# Side-chain preferences of a nanobody against serine acetyltransferase

The target is serine acetyltransferase from the Acinetobacter calcoaceticus/baumannii complex.

Target sequence: MFQYIKSDLYRYYGKVSILLFLKCYFLNRGFNYTVWLRLASSQGVLSKFARLILARKTFKTGIDINYKAKIGYGLYIGHGGPLIINGSATIGNNCNFSQFTTIGSLSNRAAIIED

Starting nanobody, numbered sequentially along the chain: DVQLQASGGGSVQAGGSLRLSCVASQNSDALYFAGWYRQVPGSQRERVALIVGDDTEYAGSVEGRFTISRDNAKNSIYLQMNNLKPEDSAVYYCRAYHRRSYWGQGTQVTVSS

Predicted structure:
């Protein structure tokens, strides 16, 4: 879980530190969403709380990534605008998404995307 | 831009070992998120091993036989390949997942039966 979040942060700054995490978390809607997405996808009691937070952030940002989607390391969300990814999606490592992207399913399978 | 230099390929008999090396051109965190791929002519490159910070992942076909590692002091990653099989013969490439993907040149590995 933390390693996924670190890998996501790495995509924004090319390095990882607590100061960069705080900067990115509070200043970048895409990364902020990604942090809660990784928590919501993890196992544990905090995952259920994270799913609630994620739903609120979807309302505010238009980012709608189902926590069941299988997403590799280094997820980058550019611009922080509307984005829809179905829970059946399998997304590779180092993927970039921009606003107005929709990844749905055909028979519960979405495209694999890599940067 | 990051430049990657791969080396260590060669010919060995089945059951043998090789160690591949990949050196990054800049002394930064360029290899924090990096990996090894291989390609047989006529096929797509396939990921063999991945290192992200302290975590590693392997393709099922090489798990238990190959080990990826990183030496930050030398700005390098390595692939230790043990118990090599003829089906491991391929051109091996290193990849850095910095802000964009950077690839090293290939190094040929040939395993004879």
């Amino acid at each position: 879980m933390f390693q996924y979040i670190k890998s996501d942060l790495y995509r924004y700054y090319g390095k990882v530190s607590i100061l960069l995490f705080l900067k990115c978390y509070f200043l970048n809607r895409g990364f902020n969403y990604t942090v809660w997405l990784r928590l919501a996808s993890s196992q544990g009691v905090l995952s259920k709380f994270a799913r609630l937070i994620l739903a609120r952030k979807t309302f505010k940002t238009g980012i709608d990534i189902n926590y069941k989607a299988k997403i590799g390391y280094g997820l980058y969300i550019g611009h922080g605008g509307p984005l829809i990814i179905n829970g059946s999606a399998t997304i590779g490592n180092n993927c970039n998404f921009s606003q107005f992207t929709t990844i749905g399913s055909l028979s519960n399978r979405a495209a694999i995307i890599e940067d | 831009d990051v430049q990657l230099q791969a080396s260590g390929g060669g010919s060995v008999q089945a059951g043998g070992s090789l160690r591949l090396s990949c050196v990054a051109s800049q002394n930064s965190d360029a290899l924090y998120f990096a990996g090894w791929y291989r390609q047989v002519p006529g096929s797509q490159r396939e990921r063999v091993a991945l290192i992200v910070g302290d975590d590693t992942e392997y393709a099922g076909s090489v798990e238990g036989r190959f080990t990826i590692s990183r030496d930050n002091a030398k700005n390098s990653i390595y692939l230790q390949m043990n118990n090599l099989k003829p089906e491991d013969s391929a051109v091996y490439y290193c990849r850095a997942y910095h802000r964009r993907s950077y690839w090293g040149q290939g190094t040929q590995v040939t395993v004879s039966s």

All structures and outcomes here are computed predictions, and none has been checked by experiment.

## 1. Phe33→Gln + His98→Pro + Arg99→His

In the binder, Phe33 of CDR1 rests against target Tyr10, Tyr73, Gly74 and Asn93. In CDR3, His98 meets target Tyr10 and Gly14, while Arg99 grazes target Arg11. The model says these substitutions strengthen the interface, and the design becomes the current lead.

Gln33 hydrogen-bonds to the target's Ser7 backbone, Tyr10 and Asn94, and Pro98 keeps its predecessor's contacts. His99 lies against target Tyr76 and hydrogen-bonds to Asn96 and the Arg11 backbone. This polar network plausibly explains the gain, though credit cannot yet be divided.

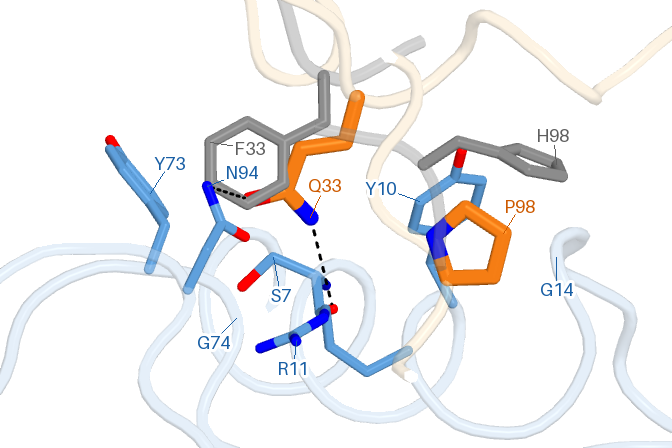
Phe33→Gln and His98→Pro near target Ser7, Tyr10, Gly14 and Asn94, with old side chains gray, new ones orange and target residues blue. In every panel, a dashed line is a polar contact in that particular model; the text goes by what most predictions agree on, which may be fewer bonds.

## 2. Gln33→Tyr + Gly53→Asn + Ser101→Tyr

Binder Gln33 bonds to target Ser7, Tyr10 and Asn94, whereas Gly53 (CDR2) and Ser101 (CDR3) only brush target Gln3 and Asp115, respectively. This variant is predicted to be a far weaker binder than the current lead. It cannot be placed reliably on the target. Losing the glutamine amide may matter, as may the added bulk at all three sites.

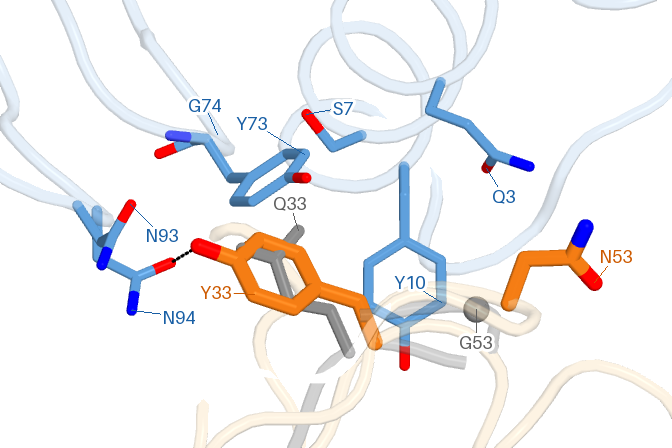
Gln33→Tyr and Gly53→Asn near target Gln3, Ser7, Tyr10 and Asn94.

## 3. His99→Pro

Binder His99 contacts target Arg11, Tyr76 and Asn96, partly through its own backbone. The predicted consequence of proline is greatly weakened binding, with no dependable bound structure. Proline lacks both the imidazole and a backbone NH, so it probably cannot sustain these hydrogen bonds.

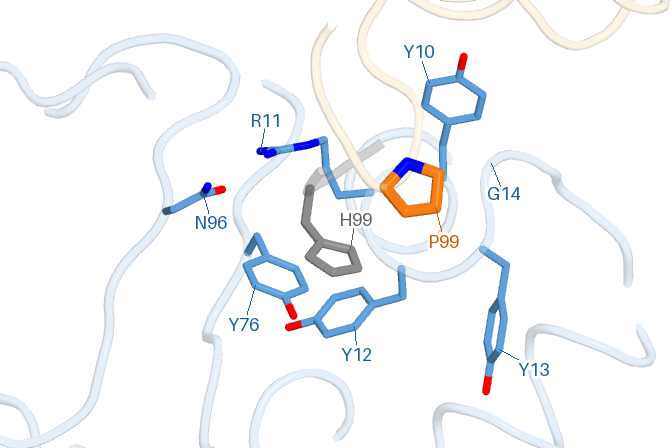
His99→Pro near target Arg11, Tyr76 and Asn96.

## 4. Asp29→Glu + Val52→Ser + Tyr97→Arg

One residue changes in each CDR: Asp29 touches target Lys15, Val52 meets target Gln3 and Tyr73, and Tyr97 lies on target Asn94 while its backbone bonds to Tyr10 and Arg11. In the calculation, the combination appears to compromise binding. The docking is uncertain, and the lost valine and tyrosine packing is only a possible cause.

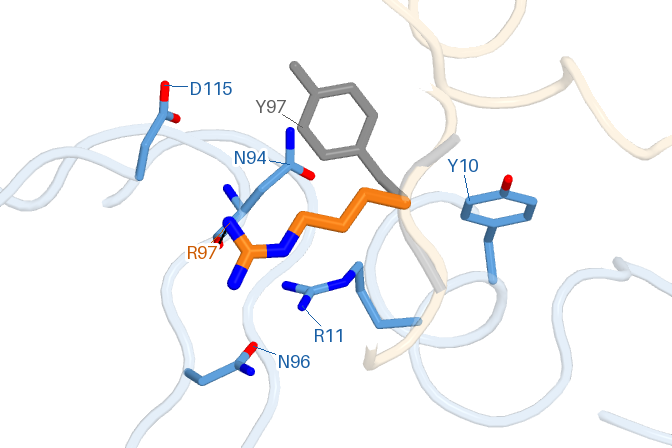
Tyr97→Arg near target Tyr10, Arg11 and Asn94.

## 5. His99→Arg

This substitution restores the starting residue where binder His99 engages target Arg11, Tyr76 and Asn96. Compared with the current lead, the design shows a large loss of predicted affinity and no trustworthy pose. Histidine itself therefore matters in this background. Arginine, unlike proline, retains the backbone NH, which suggests that the site also needs the compact, polar ring.

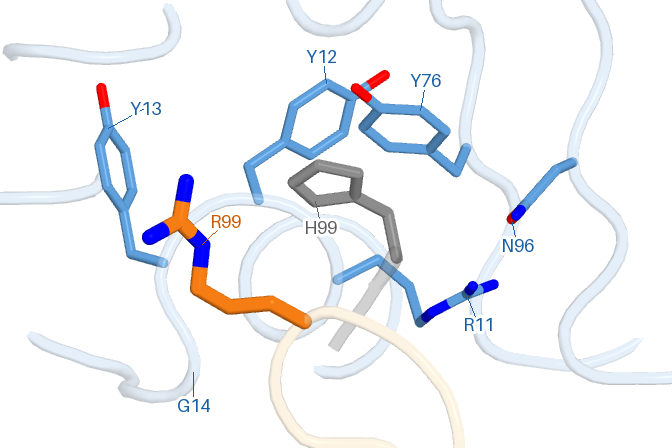
His99→Arg near target Arg11, Tyr76 and Asn96.

## 6. Val52→Pro + Glu57→Asp

In CDR2, Val52 sits against target Tyr73 and bonds through its backbone to target Gln3, while Glu57 hydrogen-bonds to target Asn93. The model says the pair weakens the interface, leaving the binder's position unresolved. Proline may distort the loop, or the shorter aspartate may fall short of its partner.

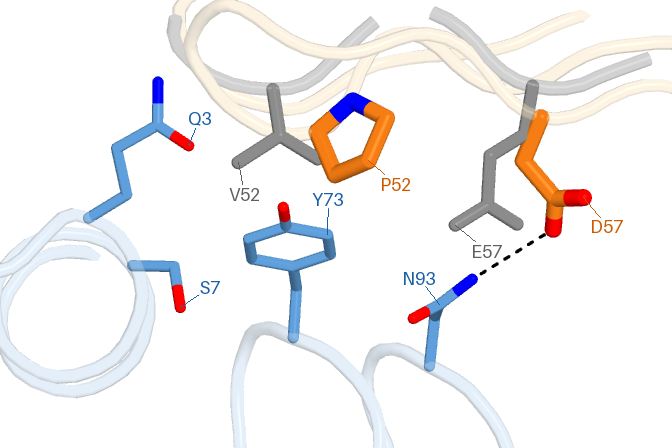
Val52→Pro and Glu57→Asp near target Gln3, Tyr73 and Asn93.

## 7. Tyr32→Trp + Pro98→Val + Ser101→Thr

Binder Tyr32 (CDR1) hydrogen-bonds to target Gln3 and contacts Lys6, Tyr10 and Val16. Binder Pro98 lies against target Tyr10 and Gly14, and Ser101 skims target Asp115. This variant is expected to bind more weakly than the current lead. No reliable complex emerges to show which substitution is responsible.

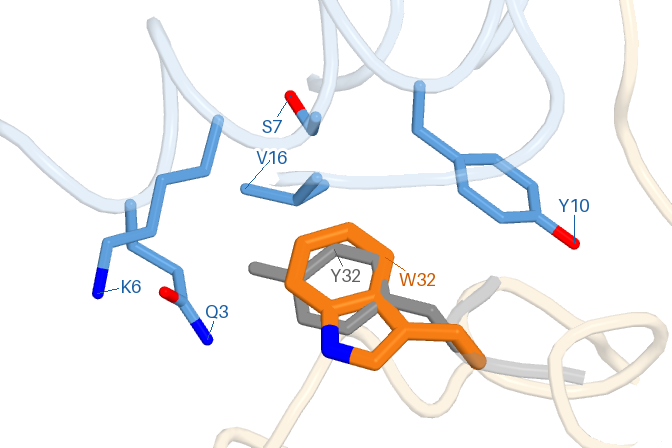
Tyr32→Trp near target Gln3, Lys6, Tyr10 and Val16.

## 8. Arg95→Asn + Ser101→Thr

Both CDR3 residues make only glancing contact with target Asp115. The computed consequence is weakened binding, without a well-defined pose. Such marginal contacts explain little, although arginine's positive charge may suit the acidic target pair Glu114 and Asp115.

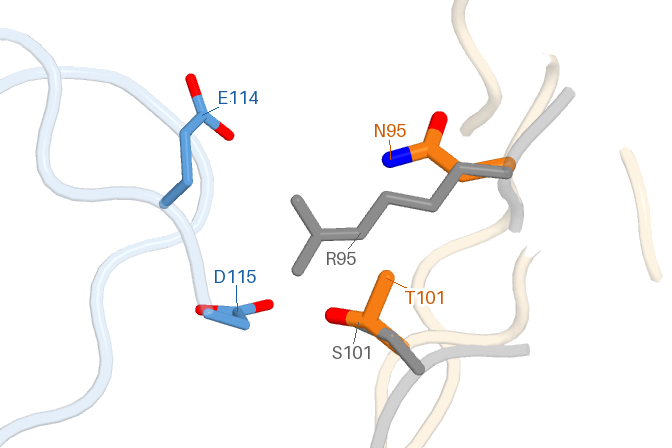
Arg95→Asn and Ser101→Thr near target Glu114 and Asp115.

## 9. Pro98→Ala

The ring of binder Pro98 nestles against target Tyr10 and Gly14. In the prediction, alanine appears to compromise binding. Its backbone bonds to target Arg11, but the packing disappears, along with backbone hydrogen bonds from binder Gln33 to target Tyr10 and from binder Tyr97 to target Tyr10 and Arg11. Proline probably both fills the site and holds CDR3 in shape.

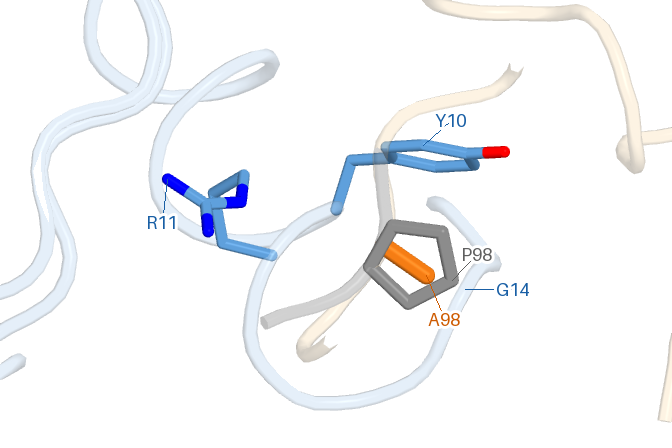
Pro98→Ala near target Tyr10, Arg11 and Gly14.

## 10. Tyr32→Trp

Binder Tyr32, which touches target Gln3, Lys6, Tyr10 and Val16, now changes alone. Relative to the current lead, the design shows a gain in predicted affinity, and it is carried forward.

Trp32 gives up the hydrogen bond to target Gln3 but lies against all four residues plus Ser7, while binder Asp55 picks up a bond to Gln3. The broader indole likely covers this helical face more fully. The loss in design 7 thus points to Pro98→Val, Ser101→Thr or their combination with tryptophan.

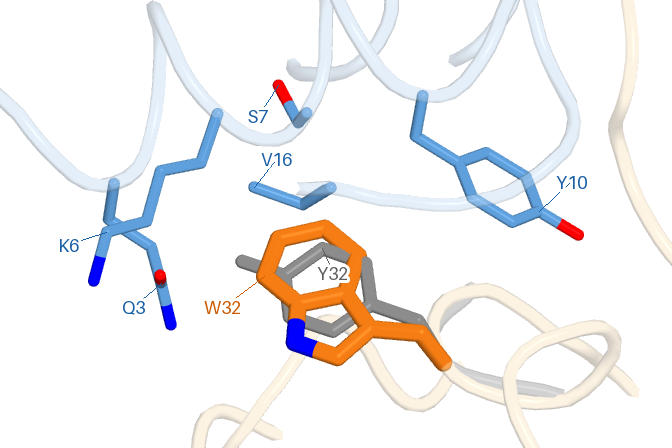
Tyr32→Trp near target Gln3, Lys6, Ser7, Tyr10 and Val16.

## 11. Asp29→Ile + Leu50→Phe

Asp29 in CDR1 contacts target Lys15, and Leu50 in CDR2 contacts target Asn93. The variant is predicted to be a stronger binder and becomes the current lead.

Ile29 settles against target Gly14, which also gains a backbone bond with binder Ala30. Phe50 reaches target Tyr73 as well as Asn93. Improved packing seems to outweigh the loss of two backbone bonds to target Tyr10 and a salt bridge from binder Arg47 to target Glu114, though neither substitution is tested alone.

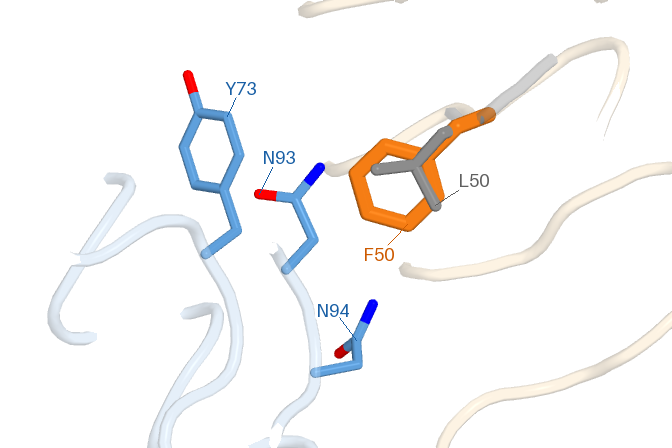
Leu50→Phe near target Tyr73, Asn93 and Asn94.

## 12. Ser28→Thr

Binder Ser28, in CDR1, scarcely reaches target Lys15. The modelled consequence of threonine is essentially preserved binding, and the current lead stays. Thr28 only grazes target Tyr13 and Lys15, so its extra methyl probably adds little at this edge.

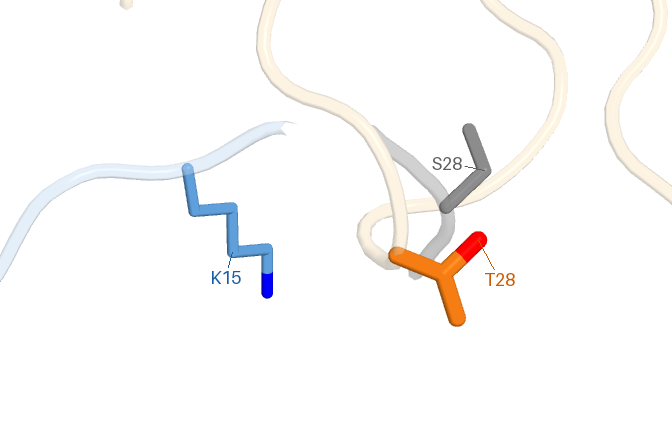
Ser28→Thr near target Lys15.

## 13. Gln33→Val + Tyr97→Met + Pro98→Tyr

Binder Gln33 engages target Ser7 and Tyr10, while Tyr97 and Pro98 bond to target Arg11 and between them cover Asn94, Tyr10 and Gly14. Computationally, the set appears to compromise binding severely, and no credible arrangement is found. Losing an amide, an aromatic ring and proline's rigidity together may disrupt the center of the interface.

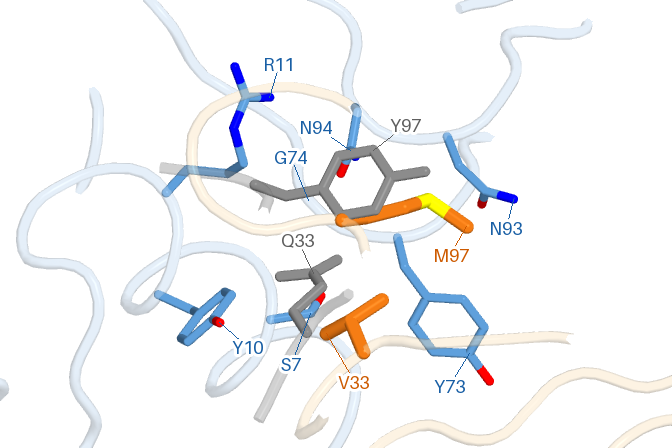
Gln33→Val and Tyr97→Met near target Ser7, Tyr10, Arg11 and Asn94.

## 14. Trp32→Met

Binder Trp32 spans target Gln3, Lys6, Ser7, Tyr10 and Val16. Against the current lead, methionine brings a loss of predicted affinity. Met32 retains only target Tyr10 and Val16. With tryptophan also outperforming tyrosine, broad coverage of the helix appears to be what counts.

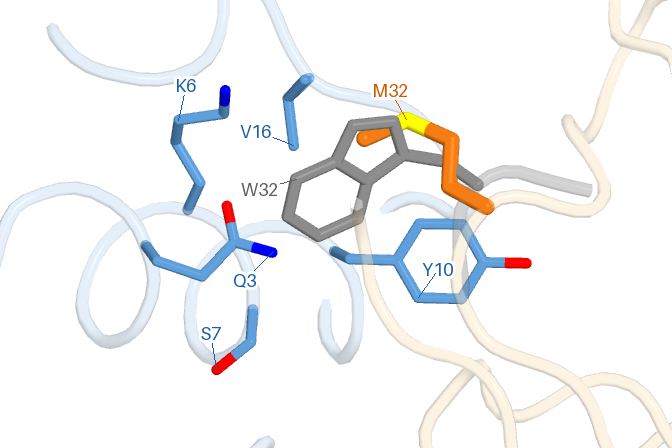
Trp32→Met near target Gln3, Lys6, Ser7, Tyr10 and Val16.

## 15. Gly53→Leu + Tyr97→Phe

Binder Gly53 lies just within reach of target Gln3, and Tyr97 contacts target Arg11 and Asn94. The model says the pair greatly weakens the interface. Phe97 keeps the tyrosine's contacts and Leu53 presses against target Gln3, but binder Trp32 loses target Lys6 and Ser7, and binder Phe50 loses target Tyr73. Leucine may wedge the surfaces apart, although the missing hydroxyl could also contribute.

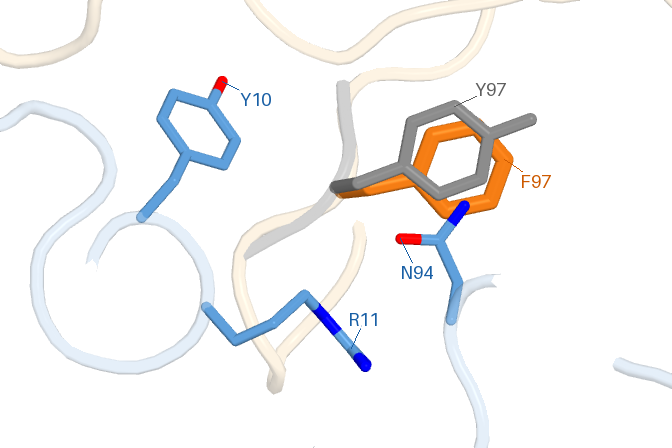
Tyr97→Phe near target Tyr10, Arg11 and Asn94.

## 16. Ile29→Leu + Pro98→Phe

Binder Ile29 and Pro98 both touch target Gly14, and the proline also meets target Tyr10 and Arg11. This variant is predicted to bind far more weakly than the current lead, and its placement is unreliable. Phenylalanine may crowd the site and free the loop, but the leucine's share is unknown.

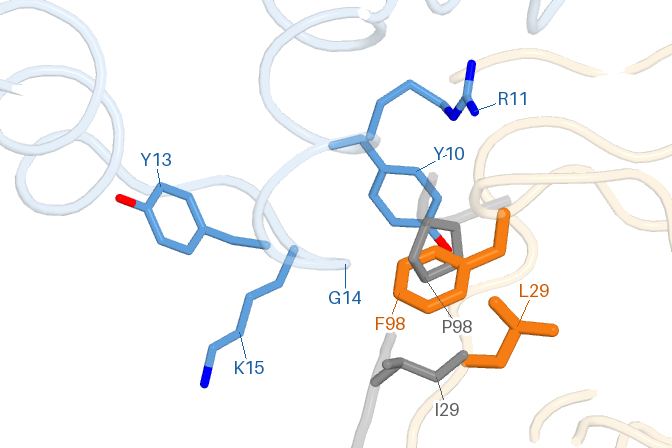
Pro98→Phe and Ile29→Leu near target Tyr10, Arg11 and Gly14.

## What the target favors

The best overall is design 11, carrying Asp29→Ile + Tyr32→Trp + Phe33→Gln + Leu50→Phe + His98→Pro + Arg99→His. It is predicted to bind far better than the starting nanobody, with moderate confidence in the interface.

Final sequence: DVQLQASGGGSVQAGGSLRLSCVASQNSIALWQAGWYRQVPGSQRERVAFIVGDDTEYAGSVEGRFTISRDNAKNSIYLQMNNLKPEDSAVYYCRAYPHRSYWGQGTQVTVSS

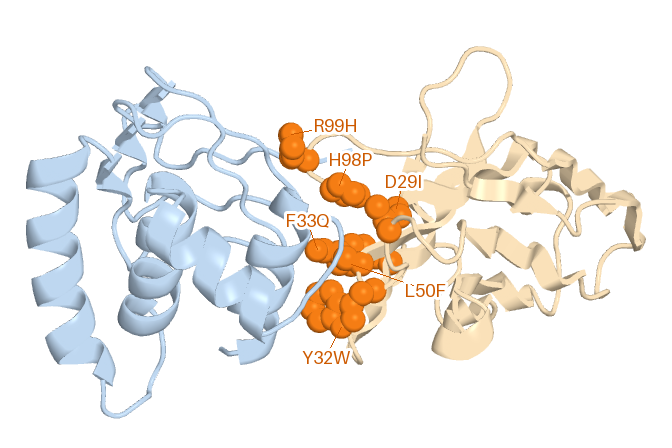
The final complex, with the target pale blue, the binder pale orange and side chains that differ from the start as orange spheres.

The predictions favor a binder that wraps the target helix around Tyr10 and hydrogen-bonds to exposed backbone. Single substitutions give the clearest support for three binder positions: a broad tryptophan at 32 across the helix, a rigid proline at 98 against target Tyr10 and Gly14, and histidine at 99 beside target Arg11, Tyr76 and Asn96.

Evidence from combined substitutions favors polar Gln33 at the target's Ser7 backbone, hydrophobic Ile29 at Gly14 and aromatic Phe50 at Tyr73 and Asn93. It also supports keeping binder Val52 against target Tyr73, Glu57 at target Asn93, Tyr97 on target Asn94, and Arg95, which in the final model forms a salt bridge with target Glu114.

The predictions disfavor smaller side chains at binder position 32 and any of the tested replacements for Pro98 or His99. More tentatively, they argue against replacing Gln33 or adding bulk at Gly53.